The binder covered a patch of strands and loops on a pentapeptide repeat protein from Gemella, centered on an exposed stretch that mixed hydrophobic side chains with acidic ones. All structures and binding changes here were predicted by a computational model, and none was observed in an experiment.

The target sequence was: MRRANLQYANIKGAKLYAAVLEGANLKNIIFDNKTEYYKLYCPEQGAFIAYKKGLNNRIIKLLIPSDSKRVSSTRNCCRCDKAKVLEIKNFEGTIFYDEAWSTVAEDFCYKLGEWIYAGNFNEDRWYDSTGGIHFWMTEEEAKNIKNKRCRR

The starting binder, a nanobody, was: QVQLQESGGGLVQPGGSLRLSCAASGRTFRFAGVSWFRQAPGKEREFVATASLYTDYAFYADSVQGRFTVSRDNAKNTVYLQMNSLKPEDTAVYYCAINRSTPSGRDEQYWGQGTQVTVSS

Predicted starting complex, target first:
């Protein structure tokens, strides 16, 4: 459905998981509270805790502050323009680390207690592989990332 | 560069209490959290408890949950393991440990030399 014209389409109750809406015309689309994955997967407002996985199976706990831009497409992976690293641990939660390296960007390191910024954040939510700090809403989702469309 | 020293072990009767200390020294000591492990004779080293030094997160092995508590004294650069209601199966050498990343991307794991805890009637 990339670049499809969905203007005035009725998607009430549709299950959009993994649907490709990049470049689609969604003007005046008809949806409801049963339309899955059309609303943001993360909170639209406020601050919240999020997670991602770093190299060597390190789980990174992030604060997404209330003024952080945030989006999600049709999957559980989300993106934001800034976050703070709160905690880095192994999968079992028995060891803490001061750093975790990105699994995607070889030169990027998450450092405990530091703020991270994505200056190239893309606000178009329907692009999955684009600028932003990628995150998941739960530790379990972050541990099980096999979705290669999500980045960094 | 970083040295860890456990102390506070000893002989106690079942039901007794001990408080172990883990003191860090050396050049700029920066760590995310401290983990406690123990090893009884003839057994593999096992996880006991951990605490973050940046959040209120703490996690305990099932065998010690509700009896052991980790705390810290930032002024003394020391982490404590308070052990209450001790049982003979708690008899072991107790170690504290930290992990740090190096510039080469490898982990460095630092262990103390251990302190003996013996619970015997």
């Amino acid at each position: 459905m990339r670049r499809a014209n969905l203007q005035y389409a009725n998607i009430k109750g549709a299950k959009l998981y993994a649907a490709v809406l990049e470049g689609a015309n969604l003007k005046n689309i008809i949806f409801d509270n049963k339309t899955e994955y059309y609303k943001l997967y993360c909170p639209e407002q406020g601050a919240f805790i999020a997670y991602k996985k770093g190299l060597n199976n390190r789980i990174i706990k992030l604060l997404i502050p209330s003024d952080s831009k945030r989006v999600s497409s049709t999957r559980n992976c989300c993106r934001c323009d800034k976050a703070k690293v709160l905690e880095i641990k192994n999968f079992e939660g028995t060891i803490f680390y001061d750093e975790a390296w990105s699994t995607v960007a070889e030169d990027f390191c998450y450092k405990l207690g530091e703020w991270i910024y994505a200056g190239n954040f893309n606000e178009d939510r329907w692009y999955d592989s684009t600028g932003g700090i990628h995150f998941w809403m739960t530790e379990e989702e972050a541990k099980n990332i096999k979705n290669k469309r999500c980045r960094r | 560069q970083v040295q860890l020293q456990e102390s506070g072990g000893g002989l106690v009767q079942p039901g007794g209490s001990l408080r172990l200390s883990c003191a860090a020294s050396g050049r700029t000591f920066r760590f995310a959290g401290v983990s406690w492990f123990r090893q009884a004779p003839g057994k593999e080293r096992e996880f006991v408890a951990t605490a973050s030094l940046y959040t209120d997160y703490a996690f305990y092995a099932d065998s010690v949950q509700g009896r052991f508590t980790v705390s810290r004294d930032n002024a003394k650069n020391t982490v404590y393991l308070q052990m209450n209601s001790l049982k003979p199966e708690d008899t072991a050498v107790y170690y504290c440990a930290i992990n740090r990343s190096t510039p080469s991307g490898r982990d460095e794991q630092y262990w103390g030399q251990g302190t003996q805890v013996t619970v015997s009637s």

Numbering ran sequentially along each chain, rather than by an antibody scheme. Each mutant carried several swaps in the binder and was compared with the best design so far, initially the starting nanobody.

The first mutant was G33->L + D107->S. G33 in CDR1 grazed target F96, while D107 in CDR3 formed a salt bridge with target R58 and rested on Y97. Relative to the start, the pair seemed to strongly disfavor complex formation in the model. No reliable pose emerged. Leucine may have crowded F96, and serine could not supply the lost charge.

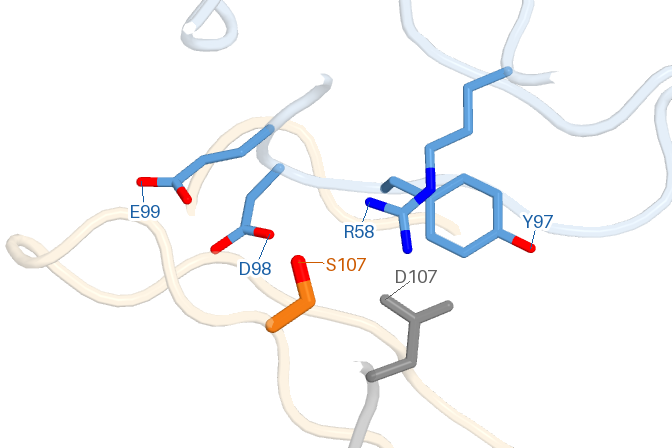
D107->S overlaid on the earlier pose near target R58 and Y97, with the old side chain gray, the new one orange and target residues blue. Each close-up shows one of several predicted models, with close polar atoms joined by dashes; the text counts only contacts that most of the models share.

N99->V + S101->N + D107->L altered CDR3. N99 lay against target I95, S101 hydrogen-bonded to target R58 and D98 and touched E99, and D107 paired with R58. Introducing these swaps sharply lowered predicted affinity, leaving the binder's placement uncertain. Losing the salt bridge was again a possible cause, though it was not tested alone.

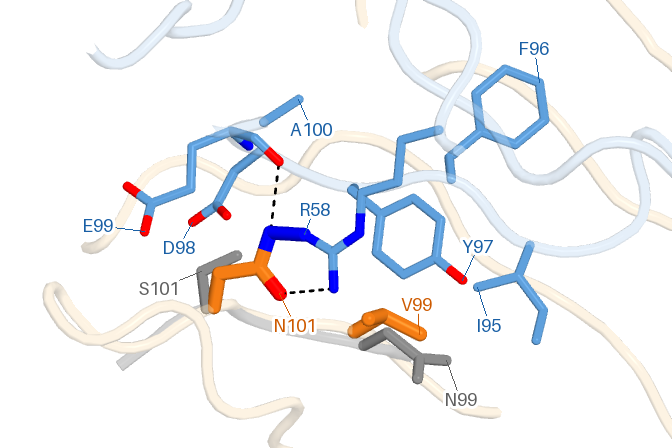
S101->N and N99->V beside target R58, I95, D98 and E99.

Next came T50->D + Y57->S + S101->G. In CDR2, T50 contacted target T94 and F96, and Y57 lay on F96 while hydrogen-bonding to the G93 backbone. S101 held target R58 and D98. The modelled variant was seemingly a much weaker binder, with no dependable pose. Aspartate probably sat poorly against an aromatic ring, and the two smaller residues offered less to touch.

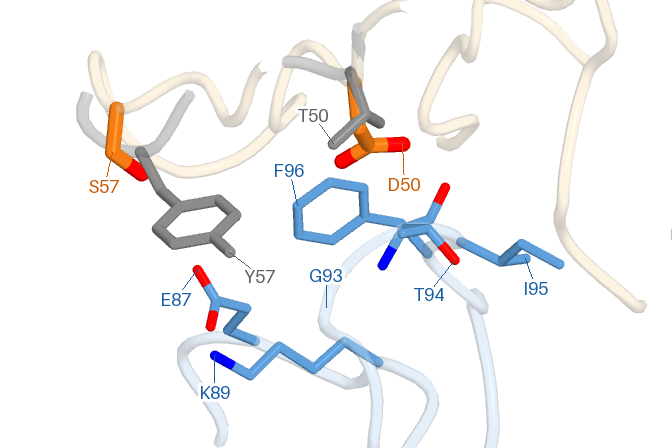
T50->D and Y57->S on the earlier pose, near target G93, T94 and F96.

G33->E + Y57->S + S101->Q changed two neighbors of target F96 and the serine bonded to target R58 and D98. The change was predicted to hurt binding badly, and the model could not place the binder. Glutamate may have forced bulk and charge into the small space beside F96.

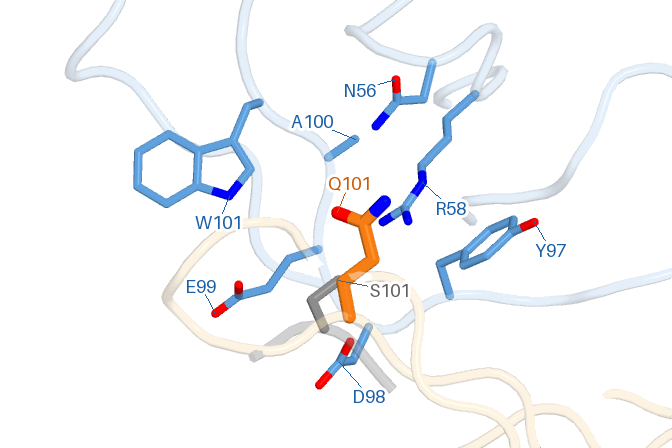
S101->Q on the earlier pose, near target R58, D98 and E99.

In R30->G + F59->K + S101->N, the CDR1 arginine had only brushed target D98, the CDR2 phenylalanine had rested on target T94, and the serine had bonded to R58 and D98. This set was predicted to enhance affinity and became the best design so far. G30 made no lasting contact, but K59 hydrogen-bonded to the backbone of target E92. N101 kept a backbone bond to target D98 and added a hydrogen bond to E99, losing R58. These polar contacts plausibly suited the acidic loop. Since S101->N had also appeared in a poorly faring mutant, its company evidently mattered.

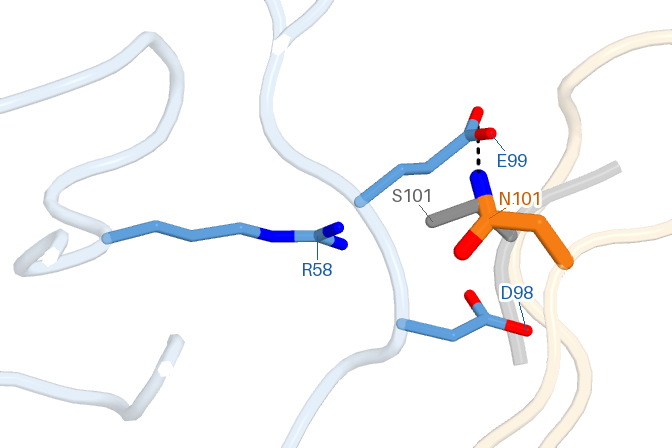
S101->N beside target R58, D98 and E99.

S35->M + K59->L + N101->H replaced three hydrogen-bonding residues: S35 in CDR1 bound the target T94 backbone, K59 the E92 backbone, and N101 both D98 and E99. Against the new best design, the swaps seemed to heavily disfavor the modelled complex. No convincing pose remained, perhaps because methionine and leucine could not replace the side-chain hydrogen bonds.

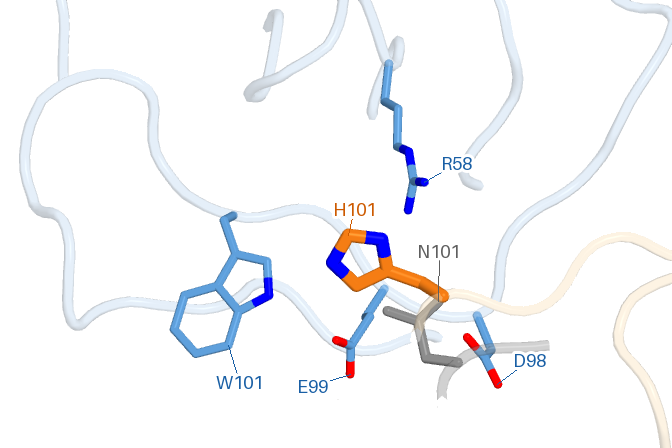
N101->H on the earlier pose, near target D98 and E99.

S35->P + A51->Y + N101->G changed the partner of target T94, a CDR2 alanine just touching target F96, and the partner of target D98 and E99. Introducing it cut predicted affinity steeply, with no trustworthy arrangement of the complex. Proline and tyrosine may have distorted the binder's strands, while glycine had no side chain to offer E99.

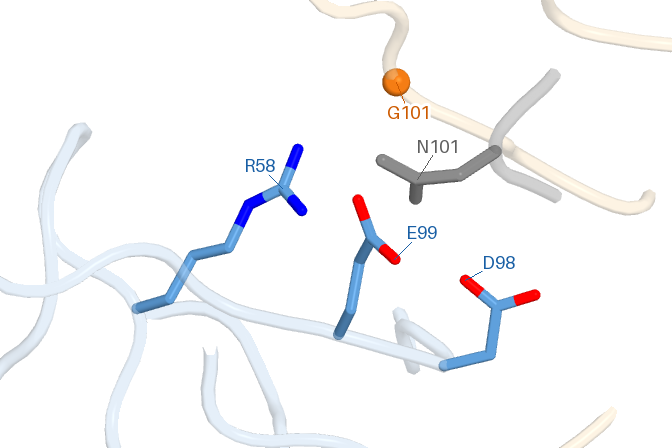
N101->G on the earlier pose, near target D98 and E99.

T55->V + Y57->F + K59->H lay wholly in CDR2. T55 touched target L86 and hydrogen-bonded to E87, Y57 contacted target E87, G93 and F96, and K59 bonded to the E92 backbone. The modelled variant appeared far weaker and had no clear pose. Valine and phenylalanine preserved shape but each removed a hydroxyl, suggesting that shape alone was insufficient along this polar edge.

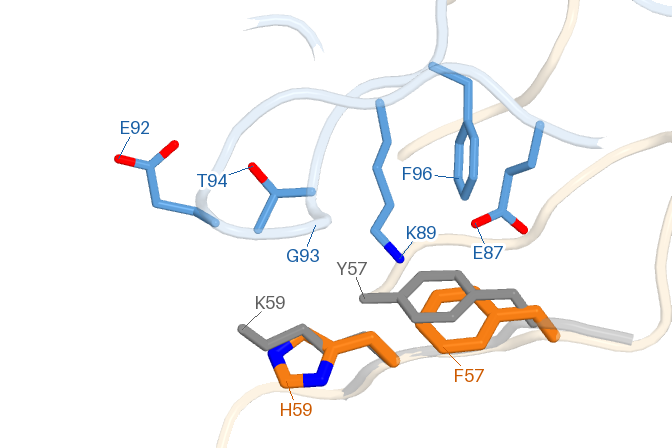
Y57->F and K59->H on the earlier pose, near target E87, E92, G93 and F96.

The next mutant was Y54->R + Y57->H + N99->D. Y54 in CDR2 lay on target L86, L112 and G113, Y57 spanned target E87, G93 and F96, and N99 touched target I95 and Y97. The change was computed to hurt binding severely, and its pose was unresolved. Charges at 54 and 99 may have suited their largely hydrophobic surroundings poorly.

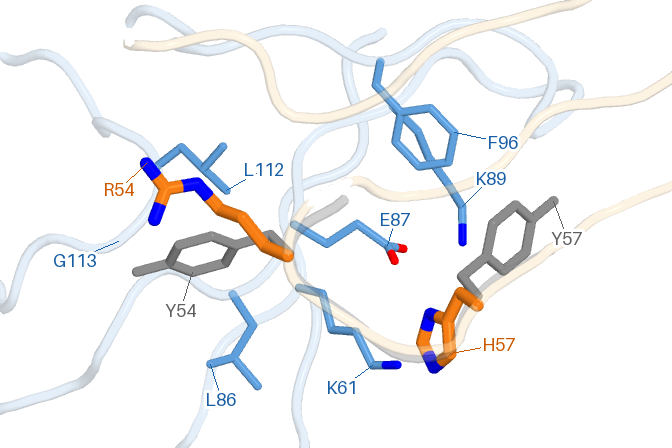
Y57->H and Y54->R on the earlier pose, near target L86, E87, F96 and L112.

T55->A + G105->N replaced the threonine contacting target L86 and E87 and a CDR3 glycine that skimmed target E99. The prediction classed the pair as affinity-reducing. The binder shifted, leaving A55 only grazing target L112 and G113, and N105 grazing target L55 and N56. Binder G33, F47 and Y57 gained contacts with target D98, F96 and E87, respectively. However, binder S35 and T50 lost target T94, and binder A32 left F96. The loosened hold on that central loop probably outweighed the gains.

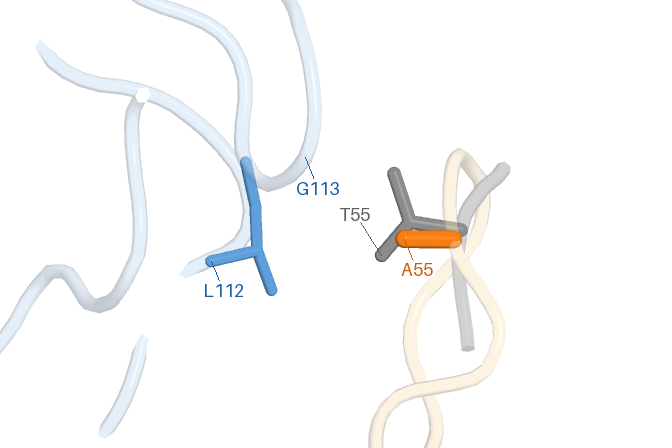
T55->A near target L112 and G113, with the old binder overlaid on the new pose.

Y54->L + K59->P + N101->H altered the residues meeting target L112 and its neighbors, the E92 backbone, and the D98 and E99 pair. Relative to the best design so far, it seemed to greatly disfavor complex formation, and the model settled on no pose. Proline could not donate lysine's hydrogen bond and may have strained the backbone.

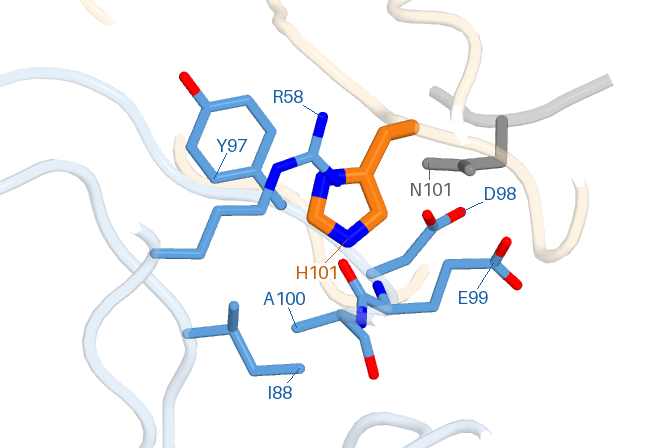
N101->H on the earlier pose, near target Y97, D98 and E99.

In G33->R + S52->F + N99->D, both G33 and the CDR2 residue S52 adjoined target F96, while N99 met target I95 and Y97. Introducing the trio drastically lowered expected affinity and yielded no credible pose. Two large side chains probably overfilled the space around F96.

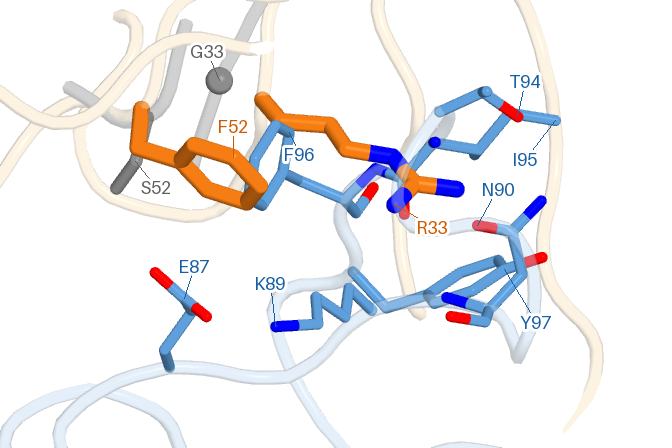
S52->F and G33->R on the earlier pose, near target T94, F96 and Y97.

A32->V + A51->D + N101->S changed a CDR1 alanine resting on target F96, another barely reaching it, and the asparagine bonded to target D98 and E99. As modelled, this was a much weaker binder whose position stayed uncertain. Serine had served at 101 in the starting design, so suspicion fell more on the added bulk and charge near F96.

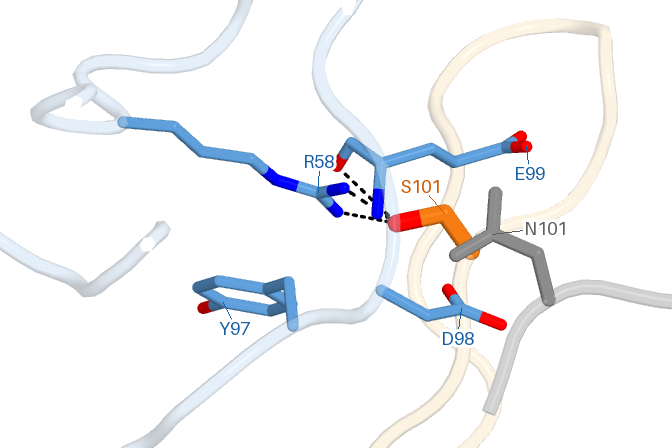
N101->S beside target R58, D98 and E99.

Y57->R + Q109->M replaced the tyrosine spanning target E87, G93 and F96 and a CDR3 glutamine that scarcely reached target I95. The change was predicted to help binding and was carried forward. R57 formed a salt bridge with target E87, although it also approached the like-charged K61, and M109 settled against target I95. Binder A32 and N101 gained contacts with target D98, and K59 with G93. Meanwhile binder T55 lost target E87, N99 lost I95, and R100 lost a salt bridge to D98. Matching charge to charge and a nonpolar side chain to isoleucine likely repaid those losses, though neither swap was isolated.

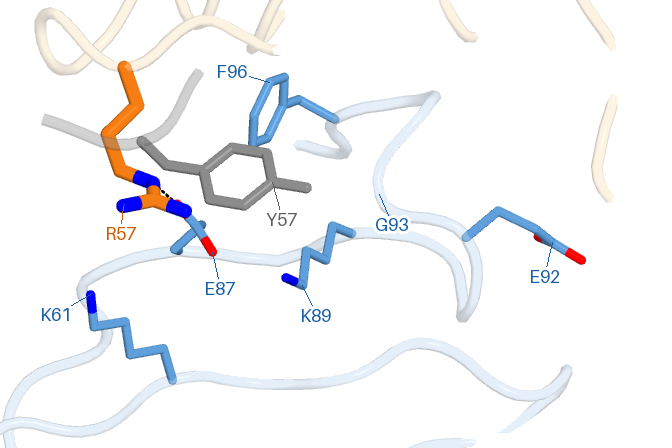
Y57->R beside target K61, E87, G93 and F96.

Y54->F + K59->F changed the tyrosine lying on target L112 and G113 and the lysine contacting target E92 and G93. The pair was predicted to be strongly affinity-reducing, with no reliable pose. Lysine's backbone hydrogen bond may have been missed, but phenylalanine had occupied 59 at the start and Y54's contacts showed no role for its hydroxyl, so the size of the drop went unexplained.

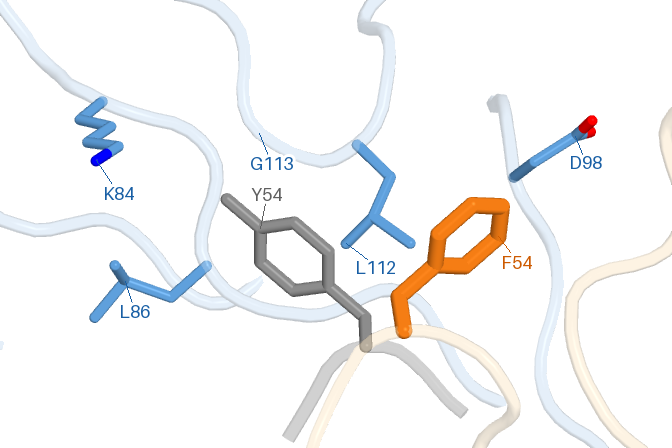
Y54->F near target L86, L112 and G113.

In F31->I + N99->P + S104->R, the CDR1 phenylalanine had grazed target D98, the asparagine had touched target Y97, and the CDR3 serine had lacked a steady partner. Relative to the best design so far, the set seemed to favor the modelled complex, and all three swaps were kept. I31 met target L112, and P99 lay against target I95 and Y97. R104 rested on target L55, bonded to N56 through its own backbone, and hydrogen-bonded to the E106 backbone. Binder A32 lost target F96, and D107 lost Y97. The wider footprint probably helped, and proline may have steadied CDR3.

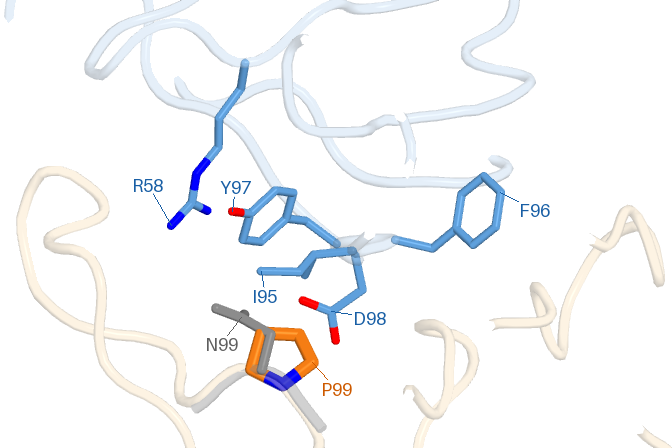
N99->P beside target I95, F96 and Y97.

G33->R + T50->I + Y54->G altered a glycine now hydrogen-bonded backbone to backbone with target F96, the threonine against target T94 and F96, and the tyrosine on target L112 and G113. Introducing these swaps lowered predicted affinity sharply and left no convincing pose. Arginine plausibly blocked the close backbone approach, while glycine stripped the cover from L112.

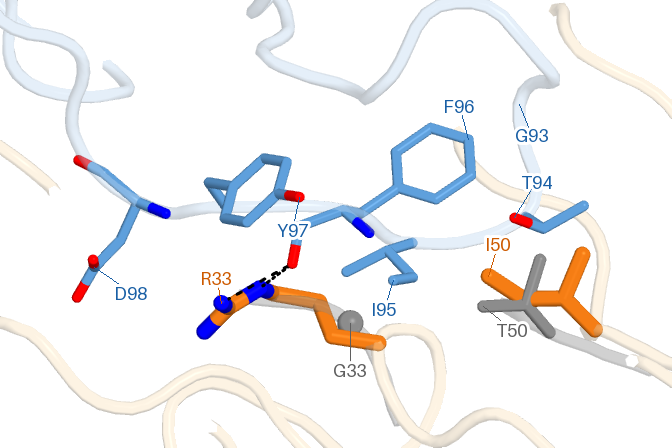
T50->I and G33->R on the earlier pose, near target T94, I95 and F96.

The best design overall carried R30->G + F31->I + Y57->R + F59->K + N99->P + S101->N + S104->R + Q109->M. It was predicted to bind far better than the start, although the modelled interface was only moderately certain.

Its sequence was: QVQLQESGGGLVQPGGSLRLSCAASGRTFGIAGVSWFRQAPGKEREFVATASLYTDRAKYADSVQGRFTVSRDNAKNTVYLQMNSLKPEDTAVYYCAIPRNTPRGRDEMYWGQGTQVTVSS

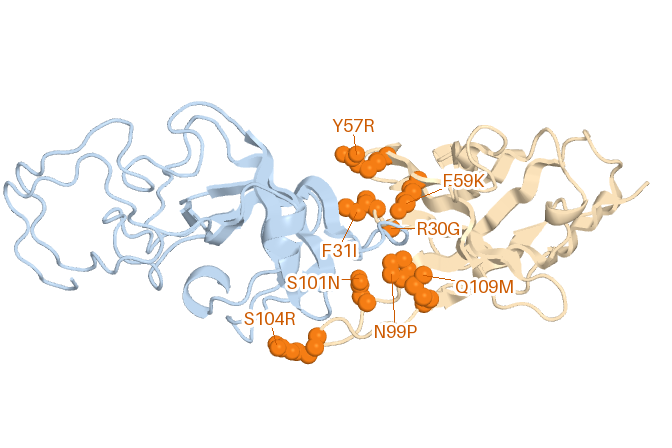
The final complex, with the target pale blue, the binder pale orange and side chains differing from the start as orange spheres.

The predictions favored a close fit around the target loop from E92 to E99. Small binder residues at 32, 33, 50 and 52 left room for target F96, while S35 and K59 hydrogen-bonded to the loop's backbone. Nonpolar P99 and M109 suited target I95, and I31 and Y54 covered target L112. At the edges, the favored design placed R57 against target E87, N101 against D98 and E99, and R104 toward L55, N56 and E106.

The predictions argued against bulk or charge crowding target F96, aspartate facing I95 and Y97, and removing the polar side chains at binder 35, 55, 59 or 107. Because every swap came with others, these were preferences inferred from combinations, and no single position was shown to be essential.